# Interface mutations in a minibinder against archaeal translation initiation factor 1A

Target sequence: MPRRKKHGDSGPKKIRIARARNGEVYGVVLRMLGNSRLKVYCFDGKVRNARIRGKLVKRMWIREEDVVIVSPWEFQDDKADIVYRYTRSQVSWLQRKGYIPHNYLEEMFDQL

Starting binder sequence: SFLREAAERFRRYETFEEALAAMKAFAAELDRRLGGDGEEVMDIFYELYDYYLELAREYRRRERARRRQ

Predicted complex (target, then binder):
């Protein structure tokens, strides 16, 4: 493959989308549990306990109210790994495109 | 530890599907007995997940080896 990537590919930003075929879901962080563990309200209607895996822990600065992608565990669906964290501008884009509820903060506060 | 002992049992099944079913049943029982999401409880489940990852890798190795024969 030529090392010269098409520079035009850096035009519109490509936002990471949850991979439904891999079971990934969007969610909002309800609460930090300490030691890289989070409680996440997922937009499939479930609250999950999620972990930031060790190799990602130094690169992900996740806070309450952040929108994330989680990967639920195959053997235990109420547990998950954090896969991605969105910036605020990316969250706005996800809302406008219908990937997450426009009122997700209201849904989050209803879970608290 | 009891998780290590359980993980060794999961490796004794013939197929990954059987091992996974056993692991799901074990996790459900732990959920019923421990309850909640306290730090110590969650540490148990995260350790169990690490054993799941090792188990999945082991059965993939077995499957590849079987196909070469």
């Amino acid at each position: 493959m030529p090392r010269r990537k098409k520079h035009g590919d850096s035009g519109p930003k490509k936002i990471r989308i949850a991979r439904a075929r891999n079971g990934e879901v969007y969610g909002v962080v309800l609460r930090m549990l300490g030691n890289s563990r989070l409680k996440v309200y997922c937009f499939d209607g479930k609250v999950r306990n999620a972990r930031i895996r060790g190799k990602l822990v130094k690169r992900m600065w996740i806070r309450e109210e952040d929108v994330v992608i989680v990967s639920p565990w195959e053997f235990q669906d109420d547990k998950a790994d954090i896969v991605y964290r969105y910036t605020r501008s990316q969250v706005s884009w996800l809302q406008r495109k219908g990937y997450i509820p426009h009122n997700y903060l209201e849904e989050m506060f209803d879970q608290l | 530890s009891f998780l290590r002992e359980a993980a060794e049992r999961f490796r004794r099944y013939e197929t990954f599907e059987e091992a996974l079913a056993a692991m799901k049943a074990f996790a459900a029982e732990l959920d019923r007995r421990l309850g909640g999401d306290g730090e110590e409880v969650m540490d148990i489940f995260y350790e169990l997940y690490d054993y799941y990852l090792e188990l999945a890798r082991e059965y993939r190795r077995r499957e590849r080896a079987r196909r070469r024969q």

The target is archaeal translation initiation factor 1A. The site combines a largely basic strand surface (Arg37, Lys39, Asn49, Ala50, Arg51, Lys79, Asp81) with loop residues Asn35, Arg53, Trp73, Glu74, Phe75, Gln76 and Asp78. All structures and binding changes described here are computed predictions, not measurements.

Each round mutates the binder and compares the result with the current lead, the best design up to that point.

## Round 1: M42W and L53D

Predicted binding of the M42W/L53D variant is greatly improved, and it becomes the current lead. The starting design has no reliable docking position, whereas Trp42, on binder helix 3, now rests against target Arg37, Asn49, Arg51, Trp73 and Lys79. Binder Asp53 makes no persistent contact. Neither mutation can be credited alone.

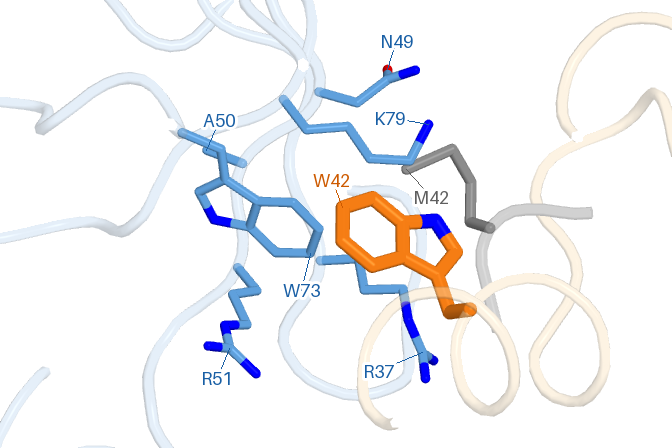
M42W with target Arg37, Asn49, Arg51, Trp73 and Lys79; the old side chain is gray, the new one orange and target residues blue. Throughout, dashed lines are the polar contacts of just the one model drawn; a bond that most other predictions lack is treated as absent in the text.

## Round 2: D31V, Y46L and Y49E

With D31V, Y46L and Y49E, the binder is predicted to be far looser than the current lead, and no credible complex forms. In the lead, Asp31 on helix 2 forms a salt bridge with target Lys79, Tyr46 contacts target Arg51 and Trp73, and Tyr49 contacts target Trp73 and Phe75. Losing this charge pairing and aromatic packing together plausibly undermines docking.

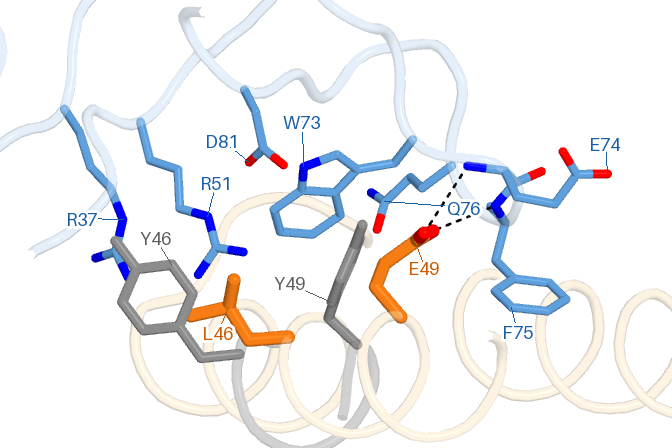
Y49E and Y46L with target Arg51, Trp73, Phe75 and Asp81.

## Round 3: W42M, D43E and Y49K

On introducing W42M, D43E and Y49K, modelled binding rises, and all three are carried forward. The restored Met42 keeps contact with target Arg37, Asn49 and Lys79, while binder position 43 has no stable partner before or after. Lys49 still lies against target Trp73 and Phe75 and adds a salt bridge to Asp81, which may outweigh its proximity to the like-charged Arg51. Binder Asp37 also gains a salt bridge to target Lys39 and a hydrogen bond to target Asn49.

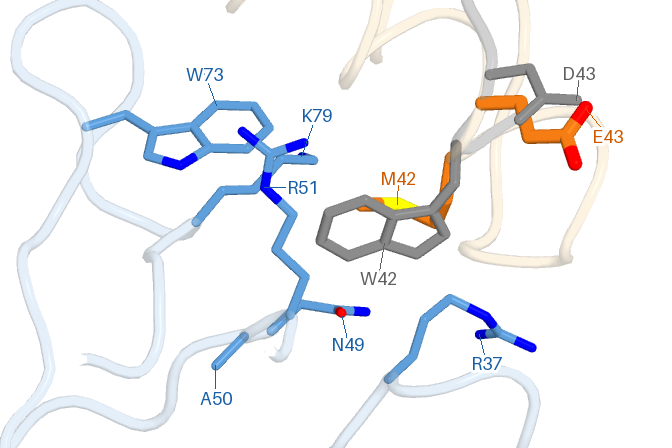
W42M and D43E with target Arg37, Asn49, Trp73 and Lys79.

## Round 4: D31V, L48R and Y52R

The D31V/L48R/Y52R combination seems to hurt predicted binding badly, leaving the binder's placement uncertain. In the lead, Leu48 and Tyr52 on helix 3 touch target Phe75, and Tyr52 hydrogen-bonds to target Glu74. Arginines probably make a poorer seat for that ring, although the bridge from binder Asp31 is removed too.

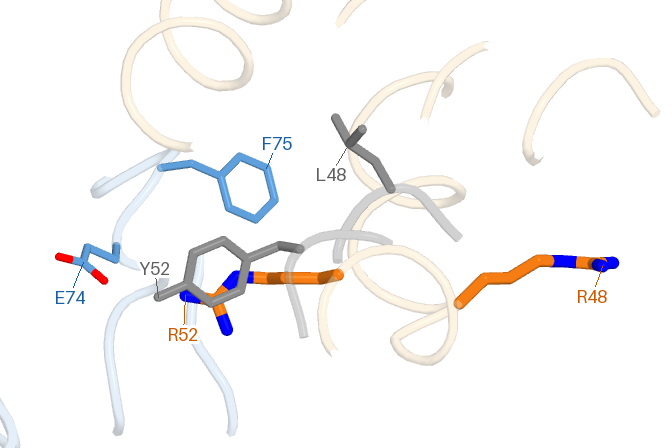
L48R and Y52R, overlaid on the lead's pose, with target Glu74 and Phe75.

## Round 5: A27E

A27E renders the binder much less sticky in the prediction. Ala27, on helix 2, sits against target Phe75 and Gln76. With glutamate the binder docks differently, and Glu27 contacts target Arg96 and hydrogen-bonds to His102. The original site apparently cannot accommodate a larger, charged side chain here.

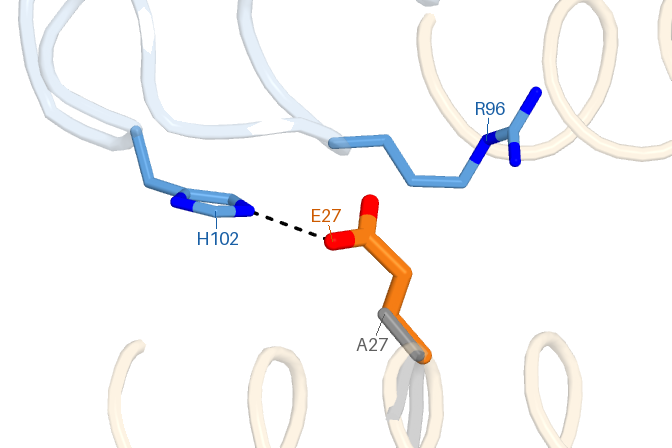
A27E with target Arg96 and His102, the earlier binder overlaid on the variant's pose.

## Round 6: K49N

In computed binding, the K49N variant is severely impaired. The asparagine still touches target Trp73 and Phe75 but lacks the salt bridge to Asp81, and a new hydrogen bond from binder Asp31 to target Gln76 does not compensate. This single mutation suggests that the lysine's charge matters.

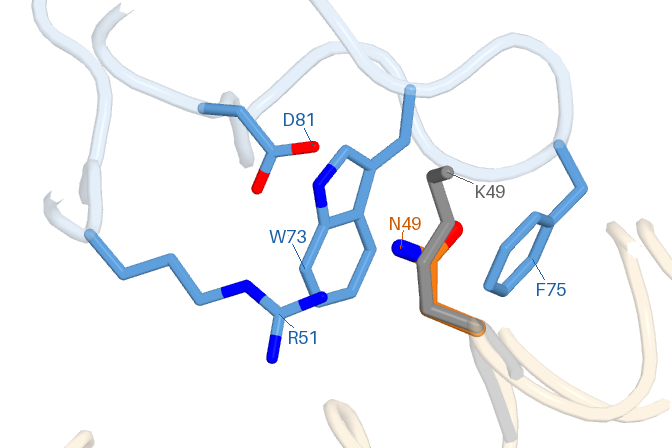
K49N with target Arg51, Trp73, Phe75 and Asp81.

## Round 7: A27V, Y46W and K49F

The A27V/Y46W/K49F binder is expected to be much looser than the current lead, and it has no dependable docking position. The mutations add bulk where Ala27 meets target Phe75 and where Tyr46 meets target Arg37, Arg51 and Trp73. Crowding is possible, but losing binder Lys49 could suffice.

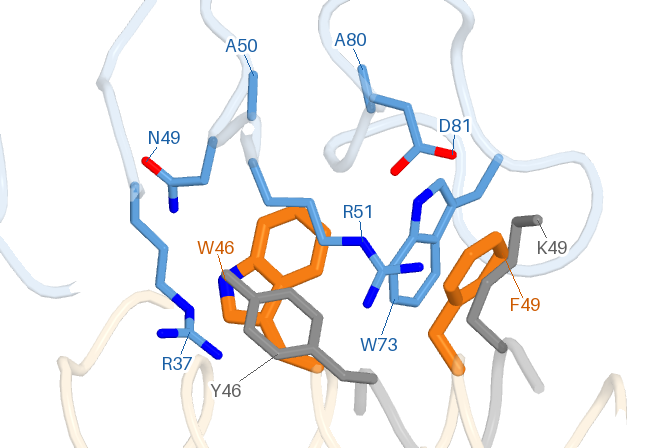
K49F and Y46W with target Arg37, Arg51, Trp73 and Asp81.

## Round 8: K49V

With K49V, modelled binding drops sharply and no well-defined complex remains. Short, branched valine offers neither the charge that pairs with target Asp81 nor the long aliphatic stem that can lie along Trp73 and Phe75.

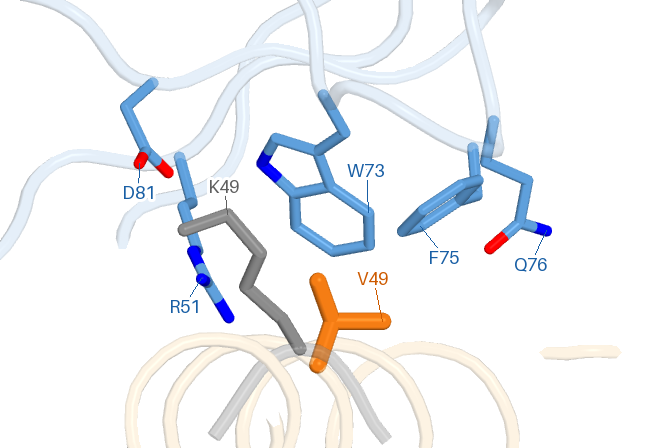
K49V with target Arg51, Trp73, Phe75 and Asp81.

## Round 9: D37N, F45V and K49L

Together, D37N, F45V and K49L appear to do great harm to predicted binding, and the binder cannot be placed reliably. Neutralizing its loop residue Asp37 and its Lys49 removes the partners of target Lys39 and Asp81. F45V also removes a ring that rests on target Trp73, Gln76 and Lys79. The individual costs are unresolved.

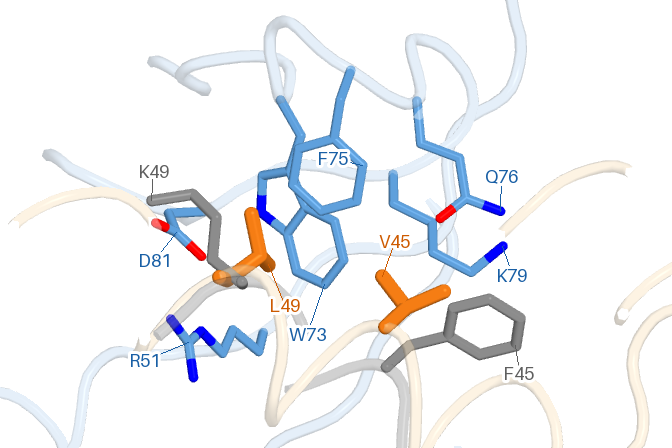
K49L and F45V, overlaid on the lead's pose, with target Trp73, Gln76, Lys79 and Asp81.

## Round 10: L20H and D37Y

L20H and D37Y leave the modelled binder far less sticky, without a settled orientation. In the lead, Leu20 on helix 2 lies against target Glu74 and Phe75, while Asp37 engages target Lys39 and Asn49 and makes a backbone hydrogen bond with target Arg37. Histidine's polarity and tyrosine's lack of charge could each contribute.

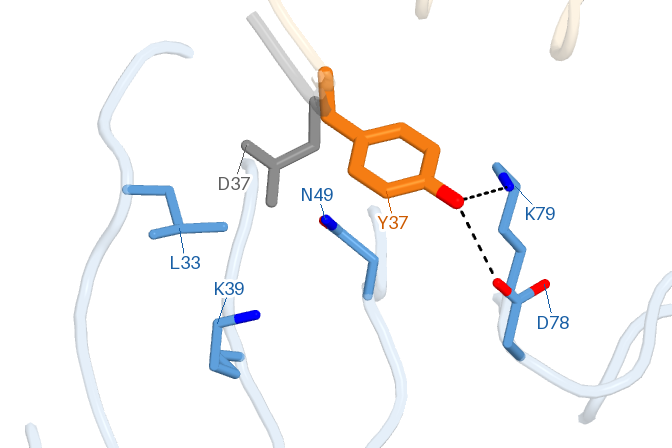
D37Y with target Leu33, Lys39, Asn49 and Lys79.

## Round 11: Y46F

Predicted binding of the Y46F variant is improved, and it becomes the current lead. Phe46 touches the same target residues as tyrosine (Arg37, Arg51 and Trp73), so its own contacts do not explain the gain. Removing the hydroxyl may let the binder settle differently: its Asp31 gains a hydrogen bond to target Gln76, and its Asp37 and Glu39 gain packing against target Asn49 and Arg37, respectively.

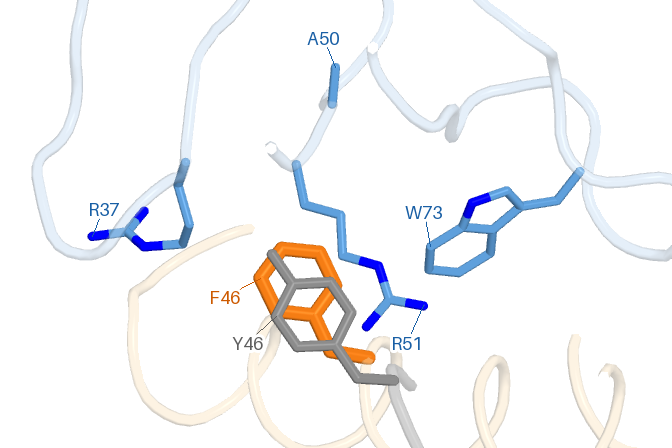
Y46F with target Arg37, Ala50, Arg51 and Trp73.

## Round 12: K49Q

The K49Q binder is computed to be far looser than the current lead. Glutamine retains contact with target Trp73 and Phe75 but loses the Asp81 salt bridge and the packing against Arg51. Binder Asp37 also loses its hydrogen bond to target Asn49. A longer neutral amide appears to be no substitute for lysine either.

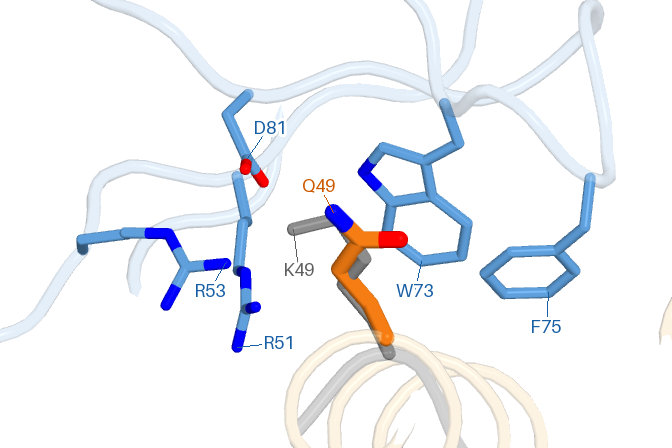
K49Q with target Arg51, Arg53, Trp73, Phe75 and Asp81.

## Round 13: F16V, M23R and L48A

With F16V, M23R and L48A, predicted binding falls steeply and docking becomes uncertain. On binder helix 2, Phe16 only grazes target Glu74, whereas Met23 joins Leu48 of helix 3 against target Phe75. Disrupting this nonpolar cradle is a plausible cause, though an effect of F16V is not excluded.

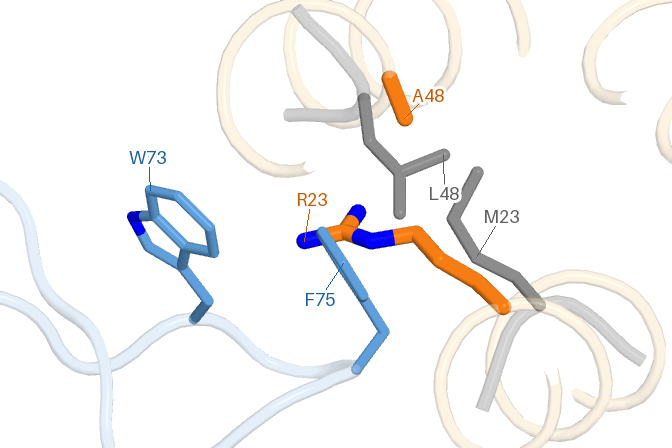
M23R and L48A, overlaid on the lead's pose, with target Trp73 and Phe75.

## Round 14: D37T, Y52W and D53Q

The D37T/Y52W/D53Q combination seems to weaken modelled binding greatly. Trp52 preserves the hydrogen bond to target Glu74 and the contact with Phe75. Thr37 and Gln53, however, make no lasting contacts, whereas in the current lead these aspartates pair with target Lys39 and Arg53. The lost salt bridges are the likelier explanation.

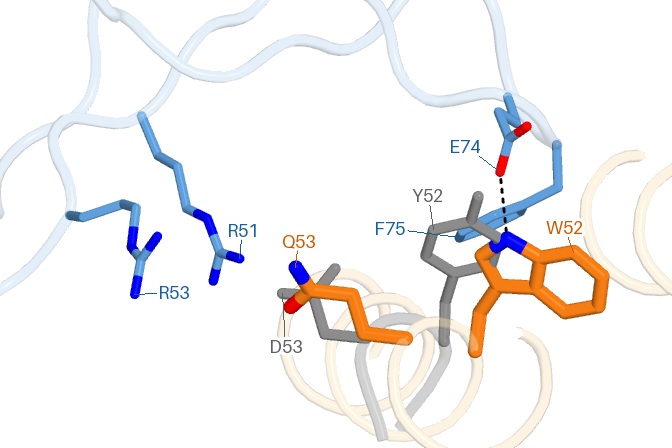
Y52W and D53Q with target Arg51, Arg53, Glu74 and Phe75.

## Round 15: L20S, D50P and D53N

L20S, D50P and D53N make the binder much less sticky by prediction, with no trustworthy bound arrangement. Serine shrinks the side chain facing target Glu74 and Phe75, and the other mutations remove the acidic partners of target Arg51 and Arg53. Proline may additionally distort helix 3.

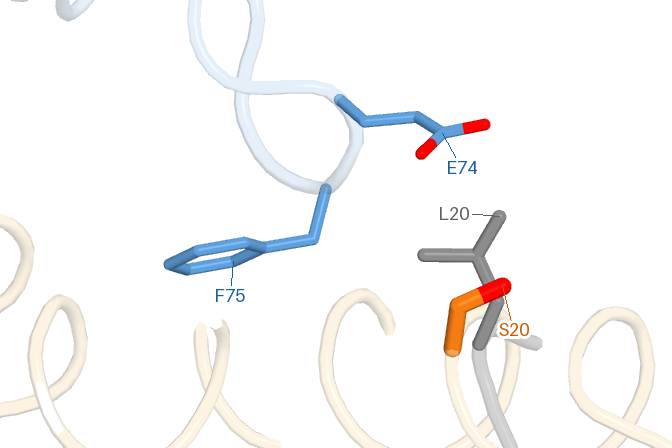
L20S, overlaid on the lead's pose, with target Glu74 and Phe75.

## Round 16: F46Y and K49Y

Computed binding of the F46Y/K49Y variant is strongly impaired. Tyr46 keeps the same neighbors and Tyr49 still touches target Trp73 and Phe75, but the bridge to target Asp81 disappears, as do the contacts gained in round 11. Aromatic packing at binder position 49 apparently cannot replace the charge.

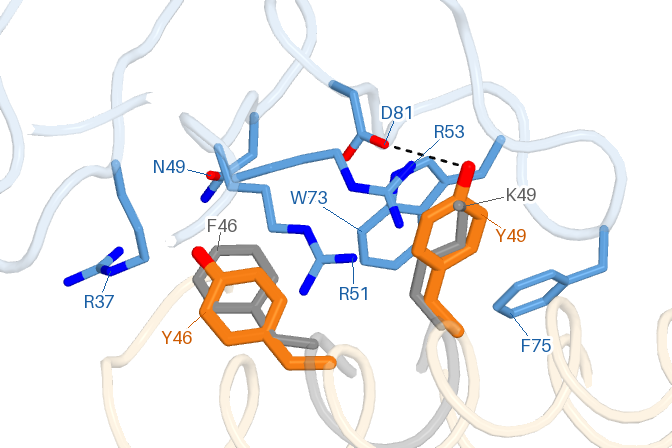
K49Y and F46Y with target Arg37, Arg51, Trp73, Phe75 and Asp81.

## Round 17: F45V, F46D and Y52W

The F45V/F46D/Y52W binder is predicted to be much looser than the current lead. Asp46 forms salt bridges with target Arg37 and Arg51 but no longer touches Trp73. Val45 loses target Gln76, and Trp52 keeps its hydrogen bond to target Glu74 without the packing. Binder Arg60 gains a bridge to that glutamate, while binder Asp31 and Asp37 lose theirs to target Lys79 and Lys39. The new charge pairs seem not to repay these losses.

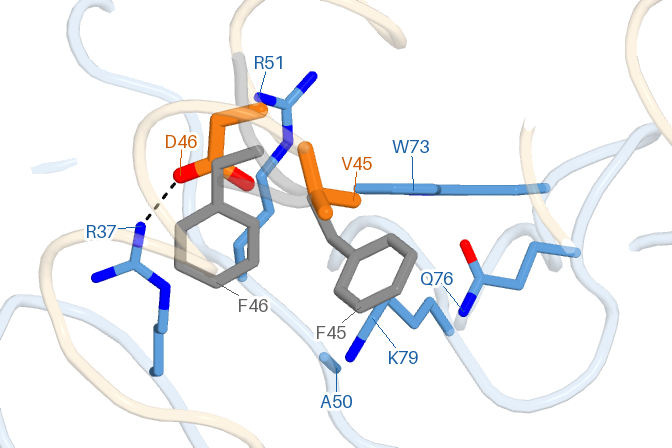
F46D and F45V with target Arg37, Arg51, Trp73, Gln76 and Lys79.

## Round 18: L20E and K49E

With L20E and K49E, modelled binding drops heavily and no convincing complex emerges. In the lead's geometry, Glu20 would replace nonpolar packing beside target Glu74, and Glu49 would face target Asp81. Both could be repelled, despite the nearby target Arg51 and Arg53.

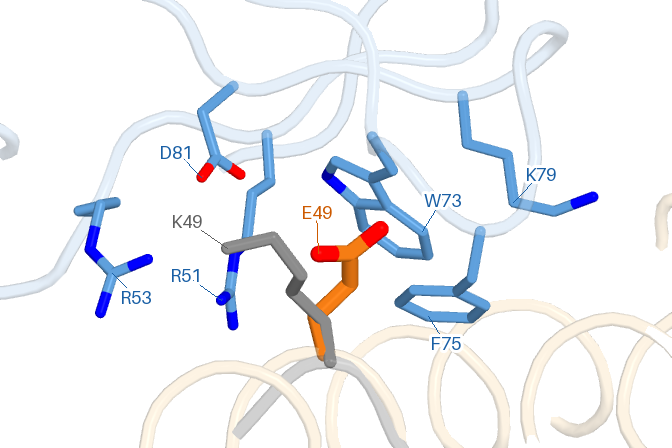
K49E, overlaid on the lead's pose, with target Arg51, Arg53, Trp73 and Asp81.

## Round 19: M42F, F46Y and K49Q

The M42F/F46Y/K49Q combination appears to damage predicted binding severely, leaving the docking unresolved. Phe42 replaces a flexible methionine that fits against target Arg37, Asn49 and Lys79. Its effect cannot be separated, because binder Tyr46 and Gln49 are each already disfavored in single-mutation comparisons.

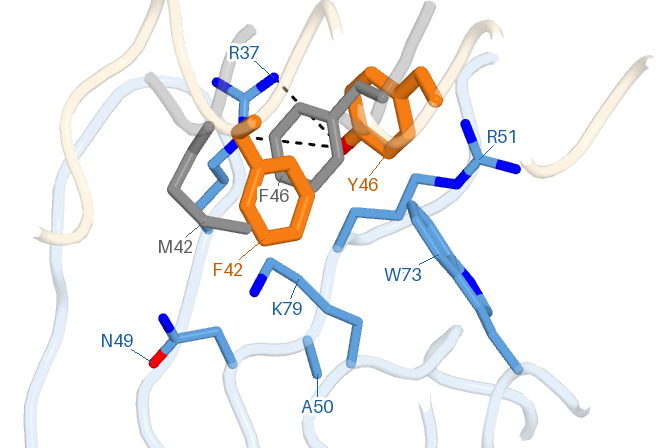
M42F and F46Y with target Arg37, Asn49, Arg51, Trp73 and Lys79.

## The design carrying D43E, Y46F, Y49K and L53D

The best design overall is the lead from round 11, predicted to bind far better than the start. It carries D43E, Y46F, Y49K and L53D, with methionine again at position 42.

Final binder sequence: SFLREAAERFRRYETFEEALAAMKAFAAELDRRLGGDGEEVMEIFFELKDYYDELAREYRRRERARRRQ

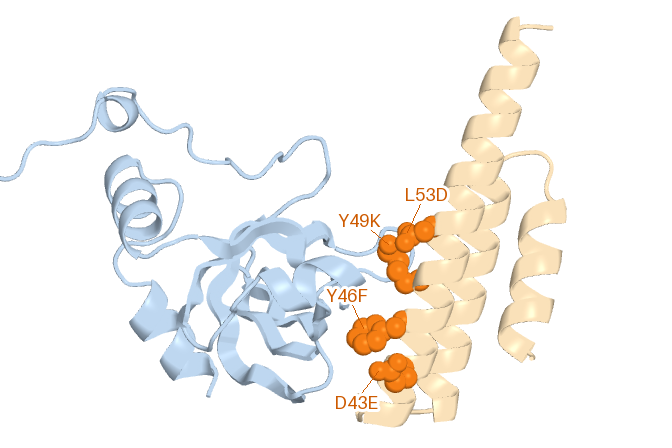
The whole final complex, with the target pale blue, the binder pale orange and side chains that differ from the start as orange spheres.

## What this target wants from a binder

The predictions favor nonpolar packing around the target's aromatic loop. Binder Leu20, Met23, Ala27, Leu48 and Tyr52, together with Lys24, surround target Phe75. Binder Phe45 and Phe46 cover target Trp73, with Met42 resting on the adjacent strands. Single mutations support alanine over glutamate at binder position 27, phenylalanine over tyrosine at 46 and, most consistently, lysine at 49, which touches both target rings while pairing with Asp81.

Around this core, the predictions favor acidic side chains: binder Asp31, Asp37, Asp50 and Asp53 pair with target Lys79, Lys39, Arg51 and Arg53, respectively. These positions change only alongside others, so their individual importance is less certain.

The models disfavor replacing binder Lys49, putting charge in place of the nonpolar residues around target Phe75, and combinations that strip the acidic rim or shrink the binder's central phenylalanines, even when new salt bridges form in exchange.